# Point mutations in a minibinder against a DUF4252 domain-containing protein

The starting design was an 80-residue minibinder, modelled against a bacterial DUF4252 domain-containing protein.

Target sequence: MKLNALILTIAMLPAVAAGAQEGLSVNGLFNGPYRDNVHATETVISGSGLQEYNLSVYHSLTLSGMSDEVPVFEAAVLKDAAGALDKEVAFRNGRLYYGYYTLKPMSDGELNRYLFYLNQHAVGKDKLILIYIEGKAGRADVKKMLKK

Starting design: NRLTKREAIAEIISAVLDFEPPDDPDIARALVEAFREKVESILRNSDLTDLVLPTRLAIEEKDGSIQIVDLEIVAEPDDN

The predicted pose of the binder on its target:
Amino acid sequence: MKLNALILTIAMLPAVAAGAQEGLSVNGLFNGPYRDNVHATETVISGSGLQEYNLSVYHSLTLSGMSDEVPVFEAAVLKDAAGALDKEVAFRNGRLYYGYYTLKPMSDGELNRYLFYLNQHAVGKDKLILIYIEGKAGRADVKKMLKK
Amino acid sequence: NRLTKREAIAEIISAVLDFEPPDDPDIARALVEAFREKVESILRNSDLTDLVLPTRLAIEEKDGSIQIVDLEIVAEPDDN
């Protein structure tokens, strides 16, 4: 395991996450109470290597178990989705099962913003997935990158 | 078999999303090592460079303490 540059990595994660999701309700989830939670995993991917997908940032947060957190995640996602330019959604048993949203761009309008949500509890799995993606990539290319 | 840069990024994201840390701390540490090895193998089998992939998770030790794991995987910049 390579654990070099940990202090820099921690500082980069907050700065990138805060800038990437600023103004969204899901910002409170990414930068919230899960960072020392044993059921949570957070990954940020950045660097010019993402240029093959025309992306600037990928930020994921996954929870294993913790089904009590589903309403909190769903509420934040649906609130941010209210202004979405495009959406692909499925509901199961009255709950959002998945949502893939093209969010309204930042005021400068240069980068696309995407939000992906998957509640695997609805299919007998134990994972809750939230992904924020920013870049110049089109919706279809981002979807290909995220397919299971 | 050599991966394109696009294939490598997609495989890395798939590995990130498939990762599920278990409650047992000894198994969790083994899975963290397996995850690191999988991502590093993808990078070695591709020309993907200039990428940083910090991953954060927590492991509950048997004494109840929480150990934060900040795993940083780096594809070095290409200077060729």

All structures and outcomes described here were computed, and none comes from an affinity measurement.

The binder's first strand paired backbone to backbone with the target's Glu42, Val44 and Ser46. Its first helix lay alongside, placing Ile9, Ile13, Val16 and Leu17 on a largely nonpolar target surface formed by Thr43, Leu50, Tyr53, Tyr58, Ile131 and Met145. The loop after that helix reached the target's Lys127. Each mutant was made from, and compared with, the best design so far, called the working design.

## 1. Arg6 to Met

Arg6 to Met was predicted to make the binder less potent than the working design. In the first helix, Arg6 had hydrogen-bonded to the backbone of the target's Glu52 and packed against Glu52 and Tyr53. Methionine kept Tyr53 and reached the target's Met145, as did the binder's Ala10, but it lost Glu52. The added nonpolar packing apparently did not make up for the polar anchor.

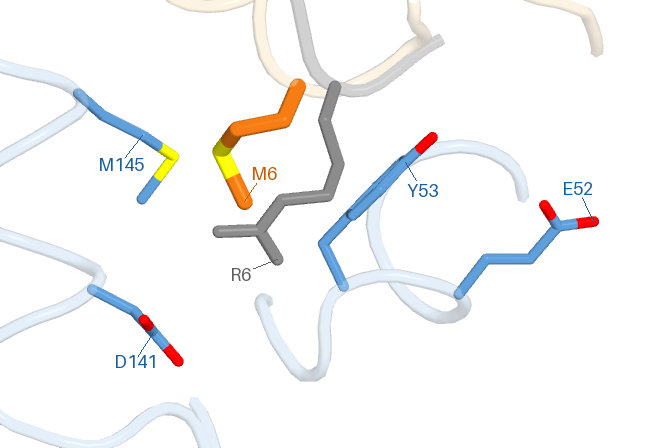
Arg6 to Met, with the old side chain in gray, the new one in orange and the target's Glu52, Tyr53, Asp141 and Met145 in blue. In every panel, a dashed line is a polar contact in that particular model; a bond that most other predictions lack is treated as absent in the text.

## 2. Arg36 to Pro

Upon mutation of Arg36 to Pro, the modelled complex formed far less readily. Arg36 had no stable contact with the target, yet the mutant could not be placed reliably. Proline lacks the backbone hydrogen that a helix needs, so it may have disrupted the binder's second helix.

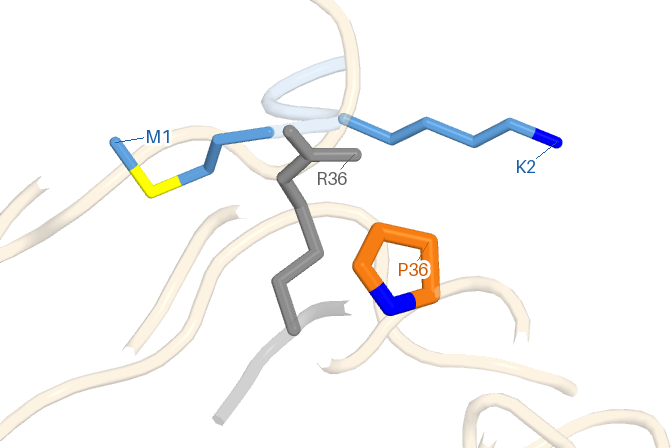
Arg36 to Pro, overlaid on the working design's pose, with the target's Met1 and Lys2.

## 3. Arg6 to Tyr

With Arg6 to Tyr introduced, predicted affinity fell sharply, and no dependable binding pose emerged. Like methionine, tyrosine removed the positive charge beside the target's acidic Glu52. Its rigid ring may also have been harder to fit against the target's Tyr53 than a flexible chain, which could account for the larger loss.

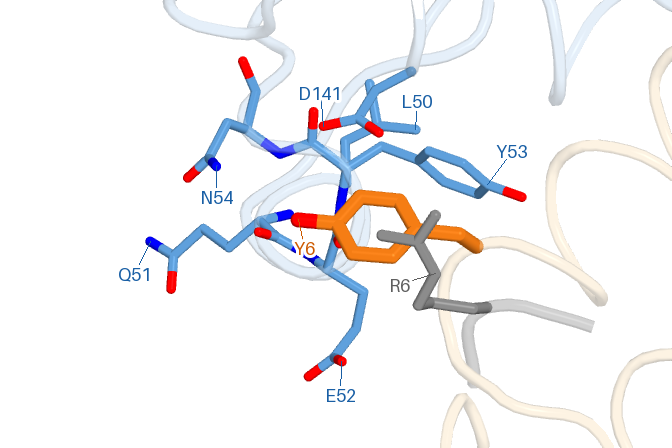
Arg6 to Tyr, overlaid on the working design's pose, with target residues including Glu52, Tyr53 and Asp141.

## 4. Leu71 to Met

The computed outcome for Leu71 to Met was a large loss against the working design. Leu71, in the second strand, had no persistent target contact, and the mutant's placement was uncertain. The contacts did not explain why so conservative a change cost so much.

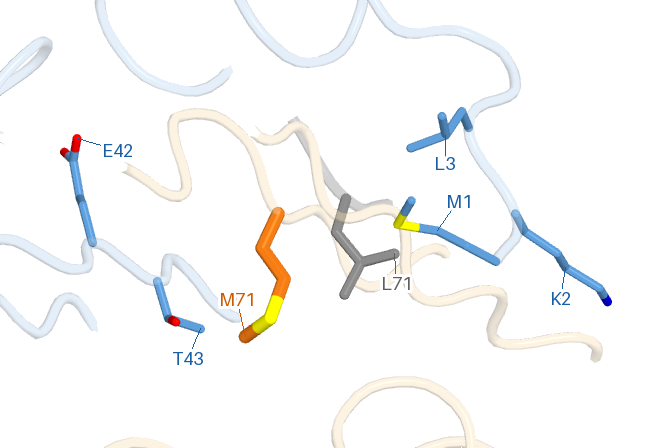
Leu71 to Met, overlaid on the working design's pose, with target residues including Leu3, Glu42 and Thr43.

## 5. Ala58 to Gly

In the model, Ala58 to Gly appeared to leave the binder much worse at binding. Ala58, in the first strand, had rested on the target's loop residues Asp36 and Val38, whereas the mutant had no well-defined pose. Glycine removes the methyl group and frees the backbone, so it may have both reduced packing and loosened the strand.

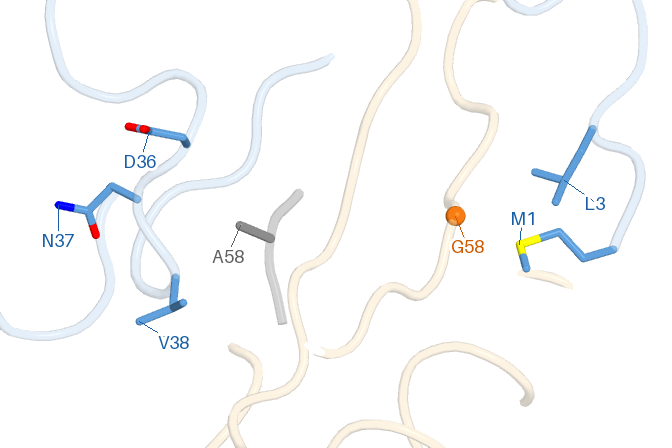
Ala58 to Gly, overlaid on the working design's pose, with target residues including Asp36, Asn37 and Val38.

## 6. Val16 to Thr

For the Val16 to Thr mutant, predicted binding deteriorated markedly. Both side chains packed from the first helix against the target's Thr43. Threonine resembles valine in shape but replaces a methyl with a hydroxyl, and no hydrogen bond to the target appeared. The likely cost was a polar group left unsatisfied in a nonpolar patch.

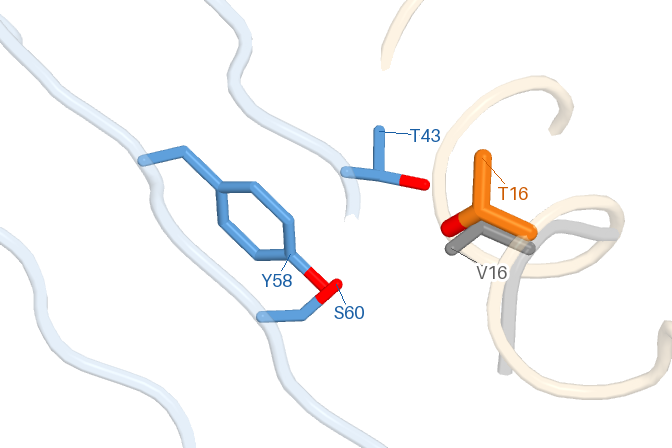
Val16 to Thr, with the target's Thr43, Tyr58 and Ser60.

## 7. Glu33 to Phe

Glu33 to Phe was predicted to leave the binder about as potent as the working design. Neither side chain at this position in the second helix made lasting contact with the target, which probably explains why so large a chemical change mattered so little. The mutation was not retained.

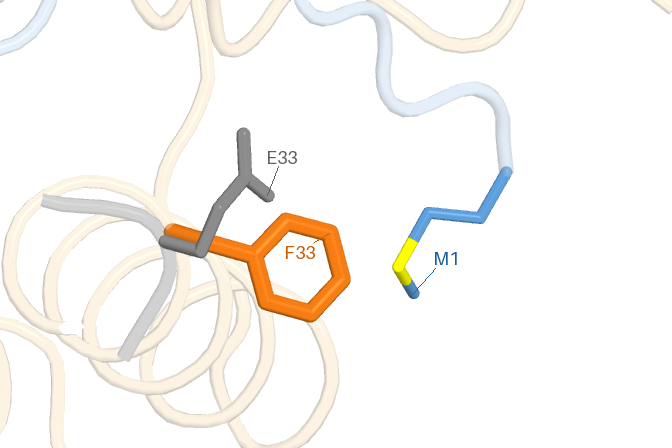
Glu33 to Phe, with the target's Met1.

## 8. Arg56 to Tyr

Upon mutation of Arg56 to Tyr, the complex was computed to form much less readily. In the first strand, Arg56 had paired through its backbone with the target's Glu42. It had also packed on the target's Arg35 and hydrogen-bonded to that residue's backbone, despite their like charges. Tyrosine removed this repulsion but yielded no reliable pose, suggesting that arginine's reach and polar tip were worth more than the repulsion cost.

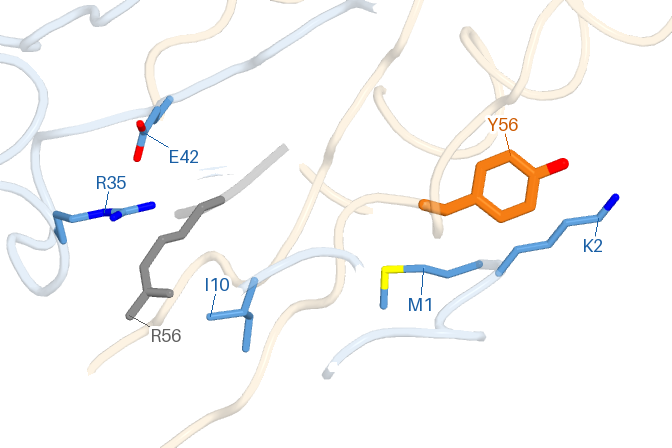
Arg56 to Tyr, overlaid on the working design's pose, with target residues including Arg35 and Glu42.

## 9. Lys5 to Met

With Lys5 to Met introduced, modelled affinity dropped steeply. Lys5, early in the first helix, had lain against the target's Glu52, and the mutant could not be positioned with confidence. Methionine offers a similar chain without the charge. Together with the Arg6 mutants, this suggested that Glu52 favors basic neighbors.

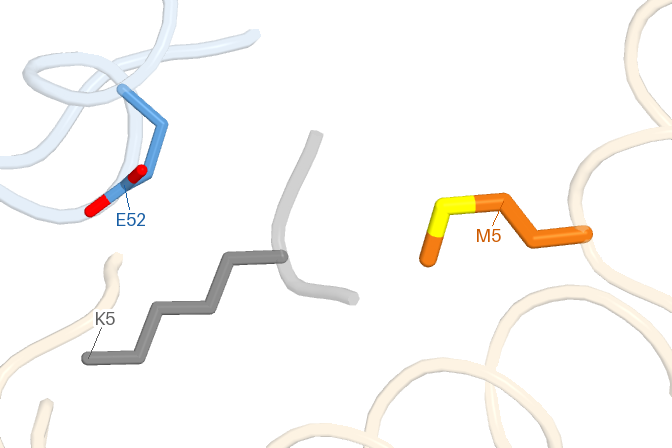
Lys5 to Met, overlaid on the working design's pose, with the target's Glu52.

## 10. Glu20 to Lys

The predicted result of Glu20 to Lys was a substantial loss. From the loop after the first helix, Glu20 had packed against the target's Lys127 and formed a salt bridge with it. Lysine instead lay on the target's Ser64 and formed a salt bridge with Asp126. The two ion pairs were evidently not interchangeable, perhaps because Glu20 supported the binder's neighboring backbone hydrogen bonds to Lys127.

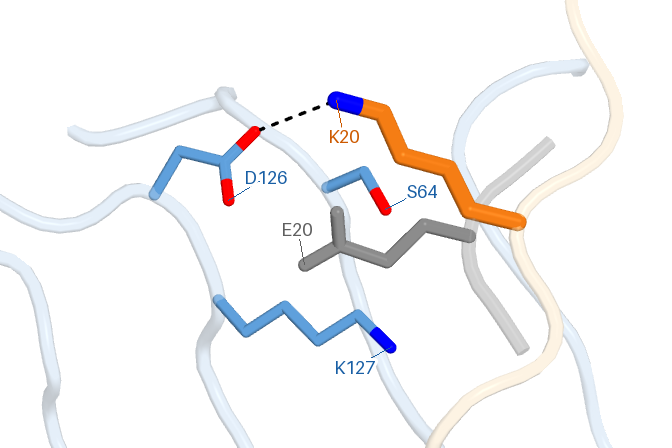
Glu20 to Lys, with the target's Ser64, Asp126 and Lys127.

## 11. Glu72 to Ser

Glu72 to Ser appeared, in the model, to leave the binder far worse at binding. Glu72, in the second strand, had only grazed the target's Asn4, Ala5 and Leu6, and the shorter serine brushed Leu6 alone. Such faint contacts did not account for the size of the loss.

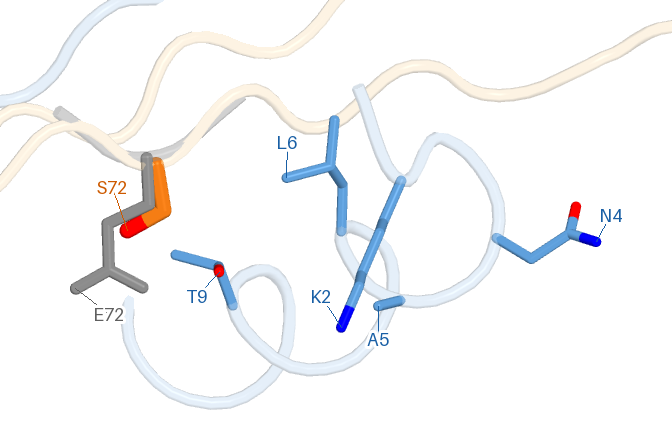
Glu72 to Ser, with target residues including Asn4, Ala5 and Leu6.

## 12. Arg56 to Gln

For the Arg56 to Gln mutant, computed binding worsened greatly. Glutamine can donate hydrogen bonds and would not repel the target's Arg35, yet, like tyrosine, it gave no trustworthy pose. Neither neutral replacement stood in for arginine, so its length or its charge near the target's Glu42 may have mattered.

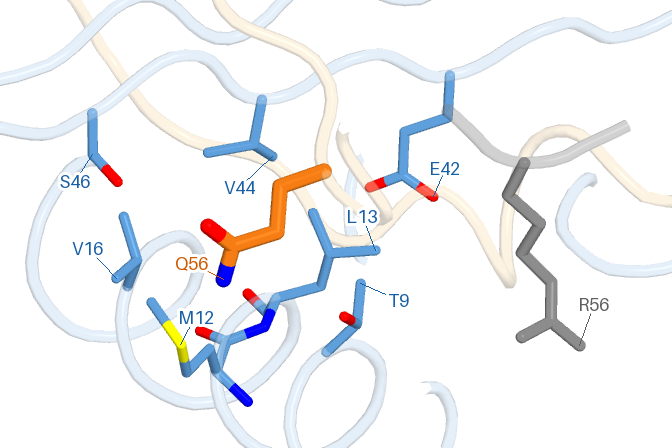
Arg56 to Gln, overlaid on the working design's pose, with target residues including Glu42, Val44 and Ser46.

## 13. Asp70 to Phe

Asp70 to Phe was predicted to render the binder much less potent. Asp70, in the second strand, had touched the target's Ile10. A nonpolar ring might seem a better partner for isoleucine, but the mutant had no settled pose. Its bulk may have crowded this part of the target.

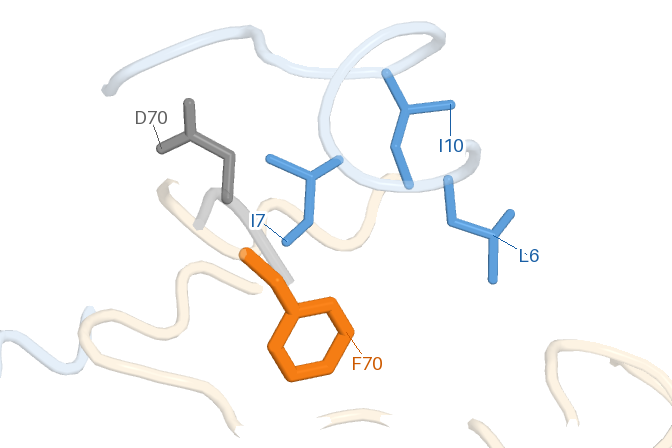
Asp70 to Phe, with the target's Leu6, Ile7 and Ile10.

## 14. Leu48 to Phe

Upon mutation of Leu48 to Phe, the predicted complex formed far less readily. Leu48, in the loop before the first strand, had packed on the target's Gly49, while the mutant's position was unresolved. Packing on glycine means lying close to the backbone, which may have left little room for a rigid ring.

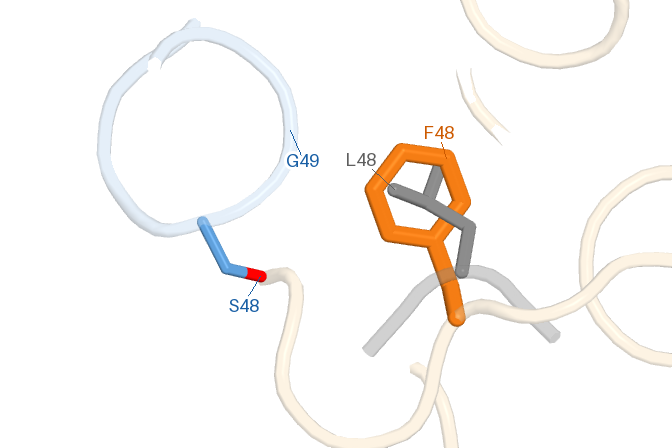
Leu48 to Phe, with the target's Ser48 and Gly49.

## 15. Pro22 to Ser

With Pro22 to Ser introduced, predicted affinity rose sharply. Neither residue made stable contact with the target, but nearby contacts changed. The binder's Asp18 gained a backbone hydrogen bond to the target's Lys127, and its Pro21 settled on the target's His39 and Ser64. Farther away, Arg56 lost its hydrogen bond to the target's Arg35 backbone, so that bond was apparently dispensable.

Replacing the second of two consecutive prolines probably let the loop fit the target more closely. This mutant became the working design.

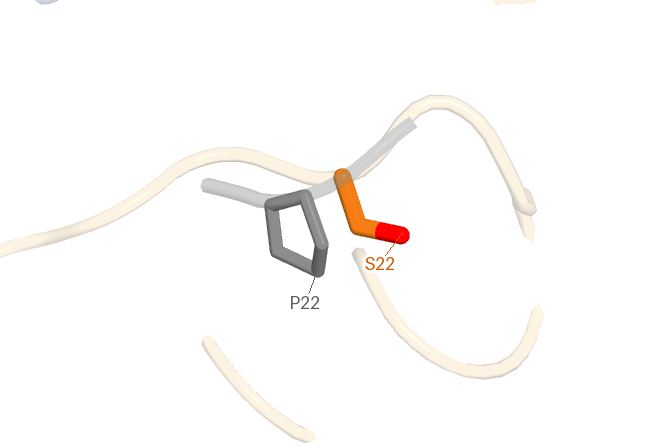
Pro22 to Ser, with no target residue near enough to be drawn.

## 16. Gln67 to Glu

The computed outcome for Gln67 to Glu, against the Ser22 working design, was a large loss. Neither side chain at this second-strand position held a target contact, but the backbone hydrogen bond between the binder's Asp18 and the target's Lys127 disappeared. The added negative charge may have acted indirectly, although the contacts did not show how.

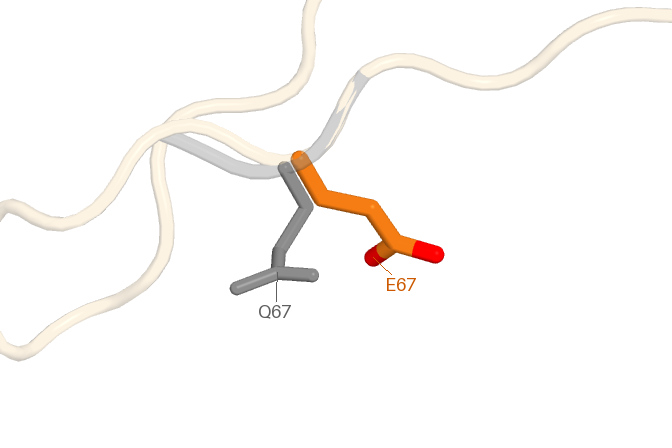
Gln67 to Glu, with no target residue near enough to be drawn.

## 17. Pro54 to Lys

In the model, Pro54 to Lys appeared to leave the binder better at binding. Lysine kept the first strand's backbone hydrogen bonding with the target's Val44, but not proline's packing on it. Elsewhere, the binder's Arg36, Leu43 and Arg44 gained contacts with the target's Ala5, Met1 and Leu3, respectively. Its Leu51, Leu57 and Ala58 lost contacts with the target's Gly49, Thr41 and Asn37, respectively.

Lysine formed no salt bridge with the target, so the benefit may have come from relieving proline's constraint on the strand. The mutation was carried forward.

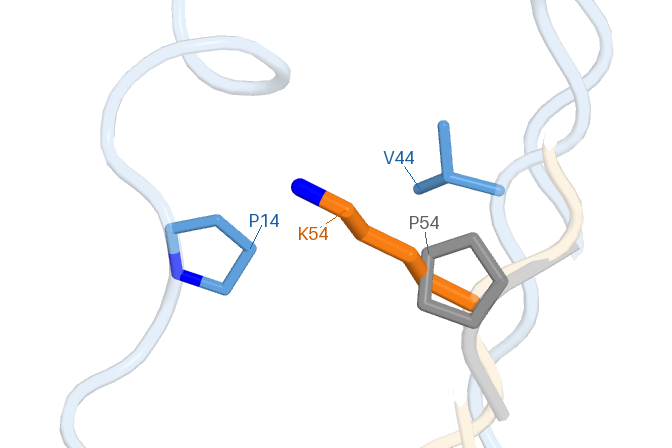
Pro54 to Lys, with the target's Pro14 and Val44.

## What the target wants from a binder

The best design combined Pro22 to Ser with Pro54 to Lys. It was predicted to bind far better than the starting design, with a confidently modelled interface.

Final design: NRLTKREAIAEIISAVLDFEPSDDPDIARALVEAFREKVESILRNSDLTDLVLKTRLAIEEKDGSIQIVDLEIVAEPDDN

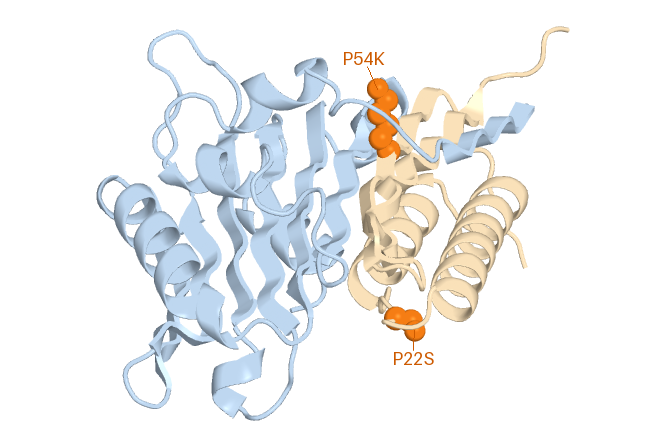
The final complex, with the target in pale blue, the binder in pale orange and the side chains changed from the start as orange spheres.

The predictions favored a binder that paired strands with the target. In the final model, binder residues 50 to 56 ran along the target's Glu42 to Gly49. Asp70, Glu72, Val74 and Glu76 also paired with the target's Leu8, Leu6, Asn4 and Lys2, while the second helix packed on that same N-terminal segment. Nonpolar side chains at binder positions 9, 13, 16, 17, 51 and 53 covered the patch around the target's Thr43, Ile45, Leu50, Tyr53 and Met145.

Around this core, the predictions favored basic residues at binder positions 5 and 6, which ended in salt bridges with the target's Glu52 and Asp141, respectively. They also favored glutamate at 20 facing the target's Lys127, arginine at 56 and alanine at 58.

They disfavored removing or reversing those charges, a hydroxyl at 16, glycine at 58, proline at 36 and aromatic rings at 6, 48, 56 and 70. Binder positions 67, 71 and 72 were sensitive despite having little target contact when tested. Both predicted gains came from replacing a proline in or beside a binding segment, and in both the new contacts arose at other residues.